# Variants of a nanobody against a bacterial toxin

Target, a bacterial toxin: MEFEFDDAKSAANKIKHGISFDEAQAIWEDSAYLEIPAKTIDEPRNMIIGLIGNKHWSAVITYRDDRIRLISVRRSRIEEIELYESI

Starting binder, a 120-residue nanobody (VHH): EVQLVESGGGLVQPGGSLTLSCAASGSSFTNYFMAWYRQAPGKKRELVAGILGHGRAFYMDSVKGRFTISRDNAKNSVYLQMNSLRAEDTAVYYCAAIVRGFDGRLETYWGQGTLVTVSS

Predicted starting complex, target first:
């Protein structure tokens, strides 16, 4: 599993949301992560909901060939946590 | 936009079996998080089983070992095989699809439901 991202966006994400895109890759180590399609008008996107430690994170991604492109990452909203925990 | 149509409900004796089907249309089904919910009279709608786009399934405790959810992406369909049915499984069963909307909030698309009655 290979990741890609814009370095400037990763740095901005760390400032705004407290996590870089390097750190966010740990979401995929959660064997119980959820993947949900996201409505878009251009390229297909998905939202990944998973745990890093005891905190829930939600990442918006797109697939580029065999690579996962991280677009944004933030703490999960209440409704996203509720869905994750209902499983 | 996803449209969901359930089928397969009916009257069955305790201990019997039913297979519910949910046909999805309107967009690609392959990536969707799909679920079955049920609502008994006077009760809140509850999650019964779900299946992720990549095939991982999950179940509420009371149906584990009796119900099996599956998907057929070629037919845009989700199934719920219900075995060893009990009176308490009587409910309207709803198919649901969950997606992240344009505003970043979760949206749930519901079918109209199919009635399952377990009675002697």
């Amino acid at each position: 599993m290979e990741f890609e991202f814009d370095d400037a966006k990763s740095a901005a994400n760390k400032i705004k949301h407290g996590i870089s895109f390097d750190e966010a890759q740990a979401i995929w180590e959660d064997s119980a992560y959820l993947e949900i399609p996201a409505k878009t008008i251009d390229e297909p996107r998905n939202m990944i909901i998973g745990l890093i430690g005891n905190k829930h994170w939600s990442a918006v991604i797109t697939y580029r060939d065999d690579r996962i492109r991280l677009i944004s990452v933030r703490r999960s909203r209440i409704e996203e946590i509720e869905l994750y925990e209902s499983i | 936009e996803v449209q969901l149509v359930e089928s397969g409900g009916g009257l069955v004796q305790p201990g019997g079996s039913l297979t519910l089907s949910c046909a999805a249309s309107g967009s690609s089904f392959t990536n969707y998080f799909m679920a079955w919910y049920r609502q008994a009279p006077g009760k809140k709608r509850e999650l019964v089983a779900g299946i992720l786009g990549h095939g991982r399934a999950f179940y509420m405790d009371s149906v584990k070992g009796r119900f099996t959810i599956s998907r057929d992406n070629a037919k845009n369909s989700v199934y719920l095989q219900m075995n060893s049915l009990r009176a308490e499984d009587t409910a309207v069963y709803y198919c649901a699809a969950i997606v992240r909307g344009f505003d970043g909030r979760l949206e749930t698309y519901w079918g109209q439901g199919t009635l399952v009655t377990v009675s002697s």

The site combined the target's strand L34–P37, the loops on either side of it, and a helical surface bearing E79, E80, L83 and S86. The binder's CDR3 ran alongside target P37–I41 and also reached the helix. CDR2 lay near target A32–L34, and CDR1 bordered target P37. Residues are numbered sequentially along each chain, not by an antibody convention.

All structures and binding effects described here were computed rather than measured. Each round made one change to the best design so far and was compared with that design.

## CDR3 and CDR1 along the target's strand and loop

In round 1, G101E seemed to leave predicted affinity intact. The CDR3 glycine had only grazed target K39, whereas glutamate lay against the lysine and formed a salt bridge with it. Binder E107 lost its own salt bridge to K39, however, so the change may simply have exchanged one acidic partner for another. It was not retained.

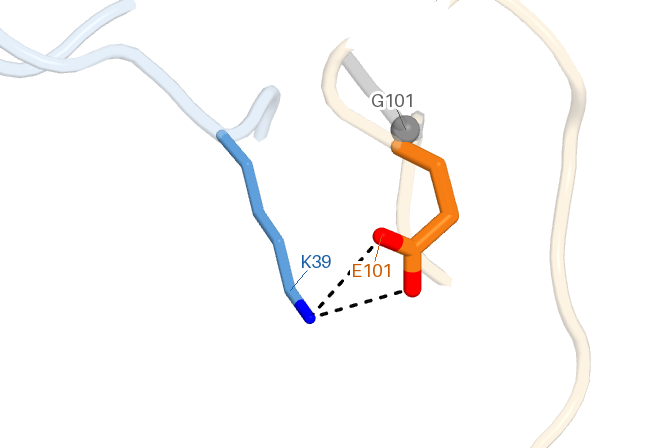
G101E beside target K39, with the old residue in gray, the new side chain in orange and the target in blue. Dashes in these pictures mark polar contacts in a single prediction; some don't hold up in repeat predictions, and the text doesn't count them.

In round 2, N31Y had no appreciable consequence for modelled complex formation. This CDR1 position sat at the edge of the interface, where asparagine scarcely reached target P37. The much larger tyrosine made no more of that contact, and the starting design remained the best so far.

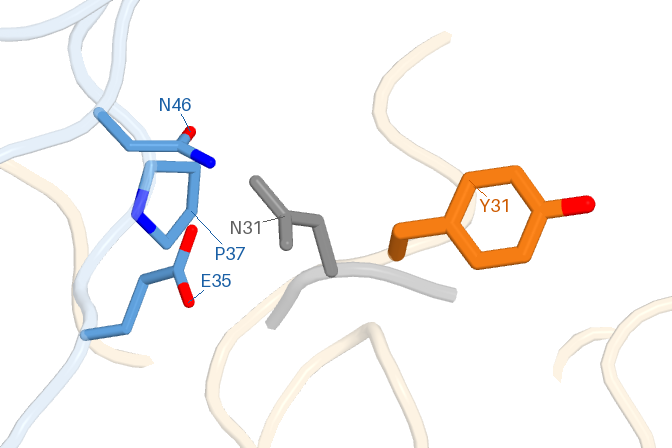
N31Y with target residues E35, P37 and N46.

Applied to the starting binder in round 3, R100V was predicted to benefit binding. The CDR3 arginine had rested against target A38 and M47, with its positive charge close to that of target R74. Valine kept those nonpolar contacts, added target I36 and removed the pairing of like charges, while the backbone hydrogen bonds to target P37 and K39 persisted. A compact hydrophobic side chain probably suited this largely nonpolar patch better than a long cation.

Contacts also shifted elsewhere. Binder R105 gained a salt bridge to target E79, binder L52 moved from target L34 to E35, and binder Y32 drew back from target P37. R100V was carried forward.

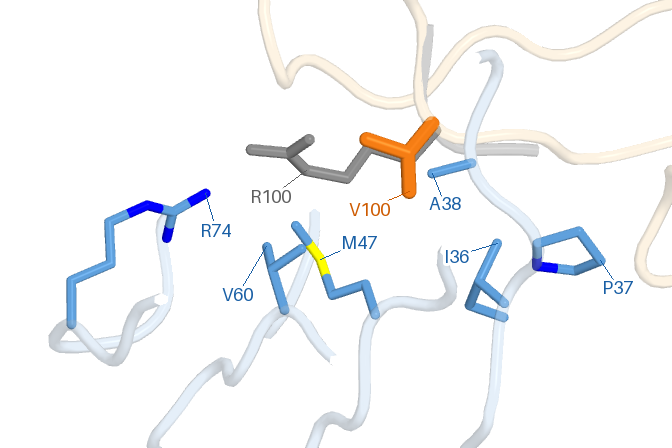
R100V among target residues I36, P37, A38, M47, V60 and R74.

Introducing Y32F in round 4 left computed binding about the same. Without the hydroxyl, the CDR1 ring settled against target P37, which the tyrosine by then only brushed. Binder F33 gained contact with target L83, but binder V99 lost its packing against target A38 and K39. The gains and losses may have offset each other, and Y32 stayed.

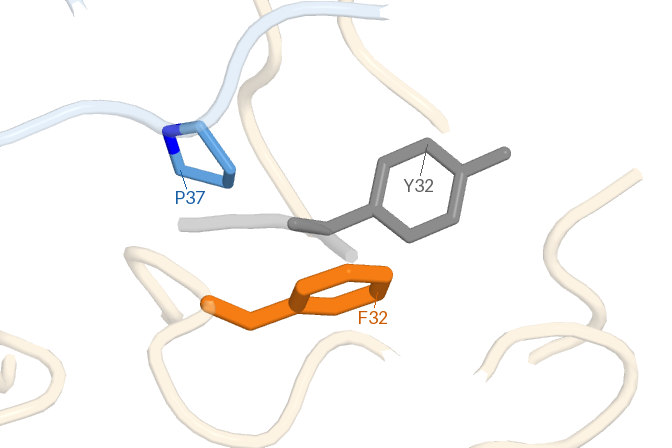
Y32F next to target P37.

## The CDR3 tip and the CDR1 edge

R105S, in round 5, appeared to preserve predicted affinity. The CDR3 arginine had occupied a mixed environment, forming a salt bridge with target E79 while lying against the like-charged target R77. Serine was too short to engage either appreciably, although the backbone of binder L106 gained a hydrogen bond to E79. Removing an attraction and a repulsion together plausibly had little net effect, and the change was set aside.

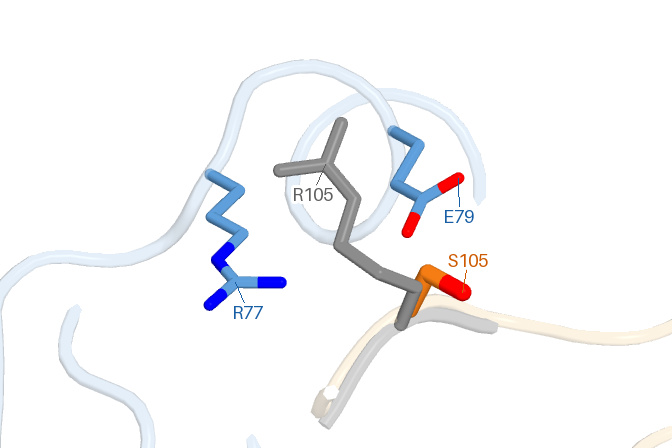
R105S with target residues R77 and E79.

In round 6, F102E made no clear difference to modelled complex formation. Phenylalanine at this CDR3 position had covered the target loop residues K39, T40 and I41. Glutamate kept only a marginal contact with K39 and formed no salt bridge to it. The ring may have contributed less than its contacts suggested, or new packing elsewhere, including binder L106 against target I36, may have compensated. F102 was kept.

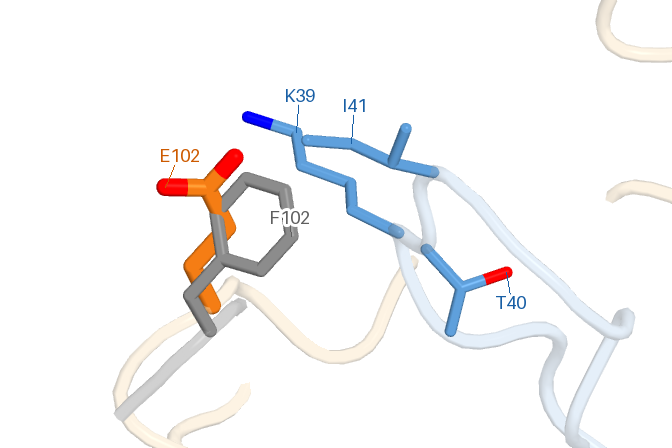
F102E beside the target loop residues K39, T40 and I41.

In round 7, N31V was predicted to be detrimental to binding. Valine made firm contact with target P37, which asparagine had hardly reached, and no other contact changed. The contacts therefore did not explain the loss. A side chain branched at its β-carbon may have suited the CDR1 backbone poorly, but that remained conjecture. The change was dropped.

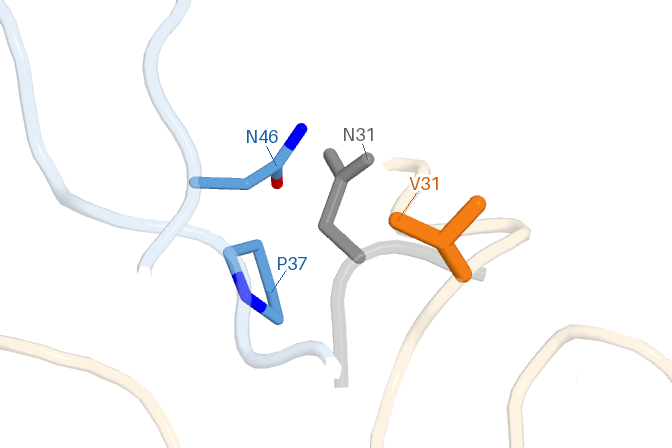
N31V near target P37 and N46, with the earlier binder superimposed on the new pose.

## Polar contacts of CDR3 and CDR2

Introducing E107R in round 8 left predicted binding essentially unchanged. The CDR3 glutamate had formed a salt bridge with target K39. Arginine found no lasting partner on the target, and the hydrogen bond from binder Y109 to K39 also disappeared. Polar contacts on a protein surface compete with water and often add little net stability, which could account for the tolerance of a charge reversal. E107 remained in place.

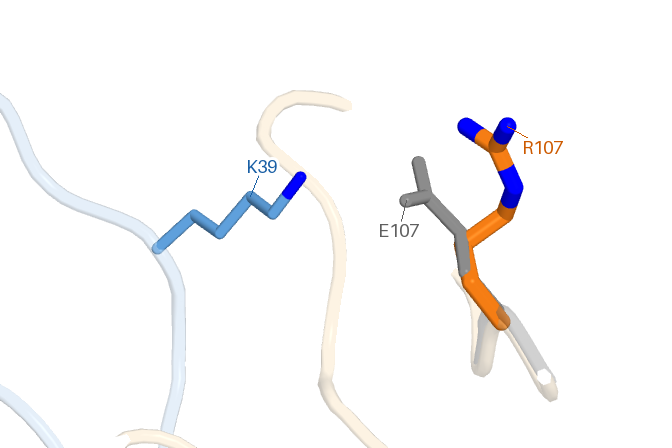
E107R with target K39.

R56H, in round 9, seemed to diminish computed affinity. The CDR2 arginine had lain against target Y33 and donated a hydrogen bond to its backbone, whereas histidine made no persistent contact with the target. Histidine is shorter and less flexible, and it probably could not span the same distance. R56 was retained.

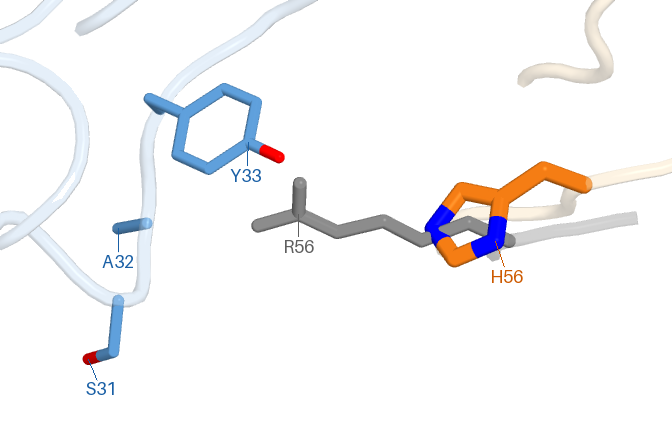
R56H with target residues S31, A32 and Y33.

## CDR3 near the helix and CDR1 near the strand

The modelled consequence of R105H for complex formation, in round 10, was negligible. Histidine touched both target R77 and E79 and hydrogen-bonded to each, replacing the arginine's salt bridge and its unfavorable charge pairing. The backbone of binder L106 also bonded to E79. An imidazole ring can both donate and accept hydrogen bonds, so it matched these oppositely charged neighbors, but the match brought no predicted advantage and the change was not adopted.

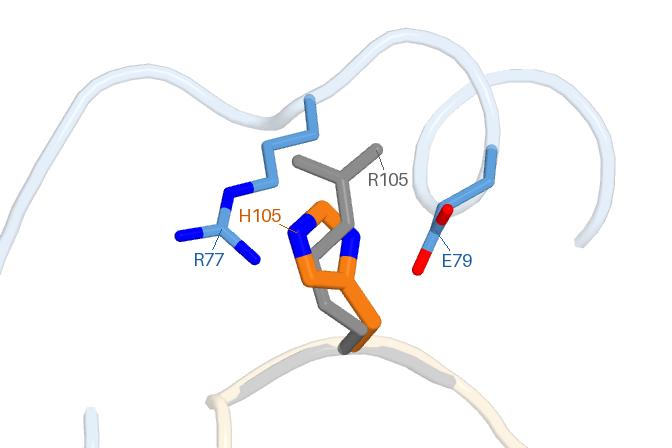
R105H beside target R77 and E79.

Applied in round 11 to the binder that now carried R100V, N31Y was again predicted to be neutral for binding. This time tyrosine rested against target P37, in place of the asparagine's glancing contact, and binder Y32 and V99 also closed in on the proline. Further covering of P37 apparently offered little, and N31 stayed.

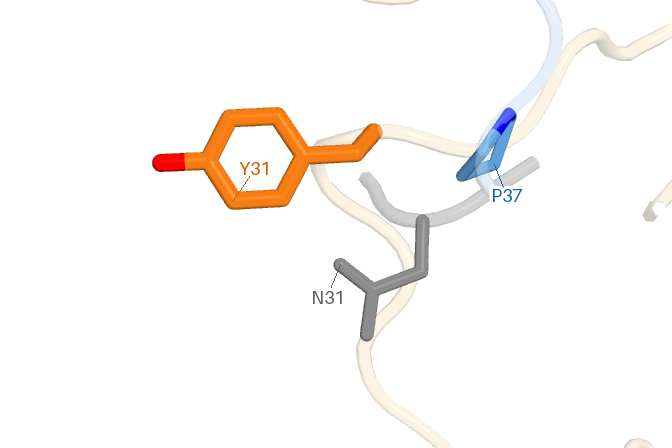
N31Y at target P37, with the earlier binder overlaid on the new pose.

Introducing R105E in round 12 neither raised nor lowered computed binding appreciably. Glutamate mirrored the arginine's situation, forming a salt bridge with target R77 while approaching the like charge of target E79. Either sign of charge thus met both a partner and an opponent. Together with serine and histidine, this suggested that the position had little preference among polar side chains. R105 was kept.

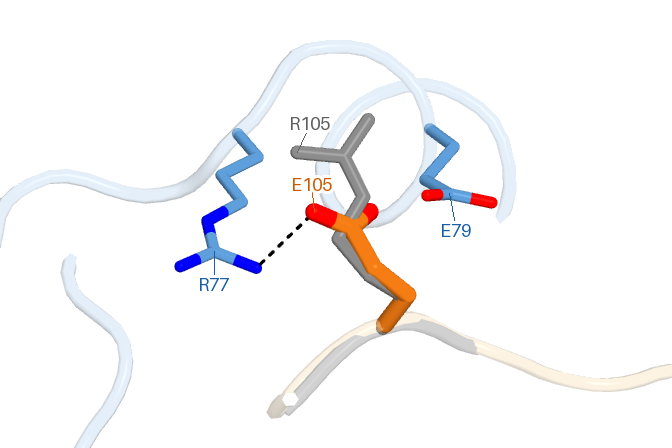
R105E with target residues R77 and E79.

## CDR2 at the target's strand, and the neighboring CDR1

In round 13, L52R appeared to reduce predicted affinity. The CDR2 leucine had been in contact with target E35. Arginine formed no salt bridge with that glutamate and instead lay against target A32 and L34. Placing a long, charged side chain against nonpolar residues may have carried a cost in crowding or lost hydration. The change was discarded.

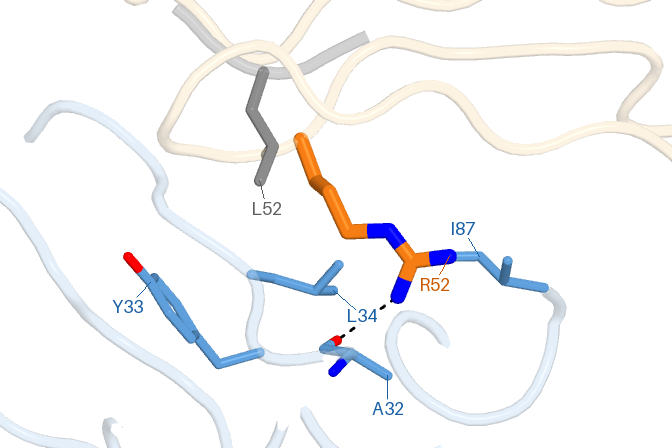
L52R among target A32, Y33, L34 and I87, with the earlier binder superimposed on the new pose.

The consequence of F58Y, in round 14, was a gain in modelled complex formation. Tyrosine preserved this CDR2 ring's packing against target L34 and I87 and added a hydrogen bond to the backbone of target E35. Nearby, binder F33 gained contact with target L34 and binder L52 with target P37, while binder L47 lost target S86. The hydroxyl probably helped by giving the strand's backbone a polar partner without sacrificing the ring's hydrophobic contacts. R100V/F58Y became the best design so far.

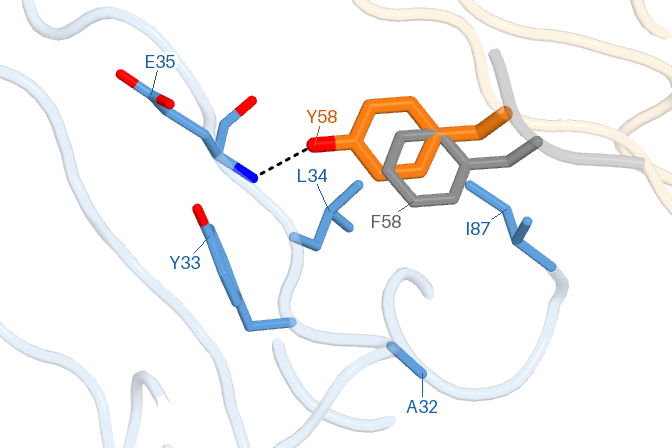
F58Y with target residues A32, Y33, L34, E35 and I87.

Applied to that design in round 15, F29I was predicted to be neutral for binding. Neither side chain at this CDR1 position made sustained contact with the target, so any effect was presumably indirect. Binder L47 regained target S86, while binder L52 lost target P37 and binder Y58 lost its bond to the E35 backbone. That this carried no evident penalty cautioned against crediting the previous gain to that particular bond alone. F29 was kept.

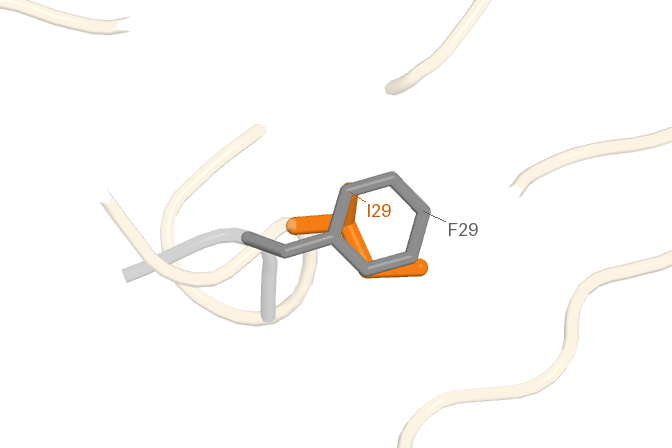
F29I in the binder, with no target residue near enough to be shown.

Introducing N31L in round 16 left computed binding intact. Leucine, like asparagine, only skimmed target P37, and a hydrogen bond from the backbone of binder G104 to target R77 was lost without apparent cost. Hydrophobicity alone was therefore unlikely to explain the earlier result with valine. The change was not carried forward.

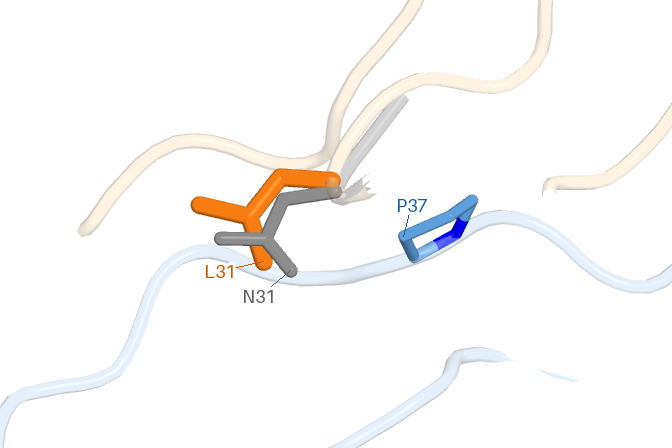
N31L next to target P37.

L52D, in round 17, seemed to enhance predicted affinity. The residue's own contacts did not explain this: aspartate gave up the leucine's packing against target E35 and P37 and brought a negative charge close to E35. Binder Y58 also lost its bond to the E35 backbone.

The new contacts arose at binder H54, which hydrogen-bonded to target E35 and Y63 and settled against Y63. A short, polar residue at position 52 may have made room for the histidine or helped to orient the CDR2 loop, a reading also consistent with the loss predicted for the long arginine. L52D was carried forward.

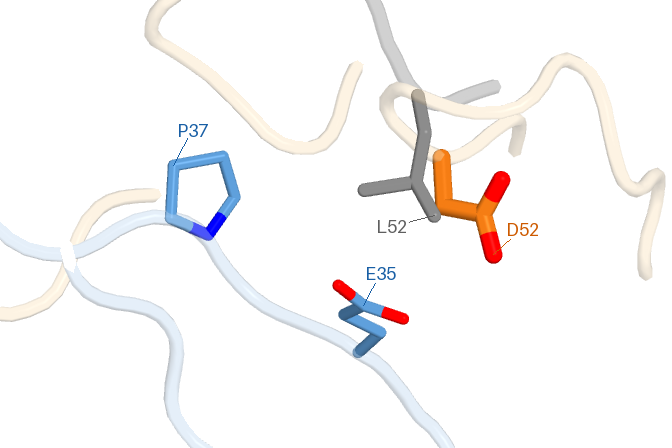
L52D with target residues E35 and P37.

In round 18, N31S made no appreciable difference to modelled complex formation. Serine kept this CDR1 position polar and, like asparagine, made only slight contact with target P37. No other contact changed, and N31 was retained.

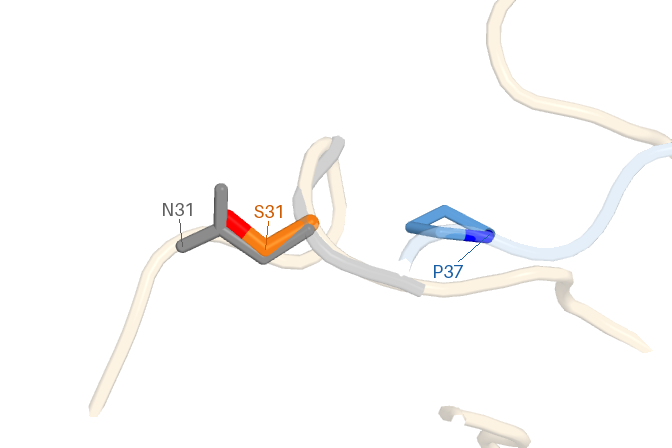
N31S beside target P37.

## The assembled interface

The best design overall was L52D/F58Y/R100V, which was predicted to bind far better than the starting nanobody.

Its sequence: EVQLVESGGGLVQPGGSLTLSCAASGSSFTNYFMAWYRQAPGKKRELVAGIDGHGRAYYMDSVKGRFTISRDNAKNSVYLQMNSLRAEDTAVYYCAAIVVGFDGRLETYWGQGTLVTVSS

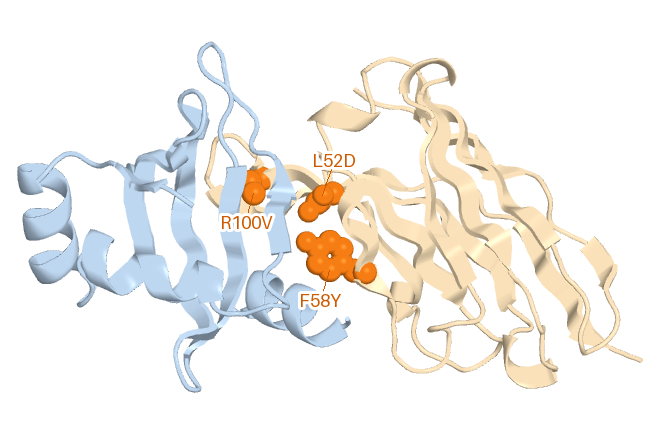
The whole final complex, with the target in pale blue, the binder in pale orange and the side chains of L52D/F58Y/R100V as orange spheres.

## What the predictions favored at this site

The predictions favored a binder that engaged the target's A32–K39 segment through backbone hydrogen bonds flanked by nonpolar packing. In CDR3, this meant a compact hydrophobic residue, valine, at position 100, against target I36, A38 and M47. In CDR2, it meant a long hydrogen-bond donor, arginine, at 56 and a hydroxyl-bearing ring, tyrosine, at 58. Both bonded to the backbone of target Y33 in the final complex, where Y58 also covered target L34 and I87. The short aspartate was preferred at 52, probably because it let binder H54 reach target E35 and Y63. Binder I98 and L106 supplied hydrophobic contact with the helix but were never varied, so their preferences remained untested.

Single changes at binder positions 29, 32, 101, 102, 105 and 107 made little predicted difference, even when they created or removed salt bridges around target K39, R77 and E79. The features to avoid, according to the predictions, were a positive charge at binder position 100 near target R74, a bulky arginine at 52, shortening of R56 to histidine, and valine at the otherwise tolerant position 31.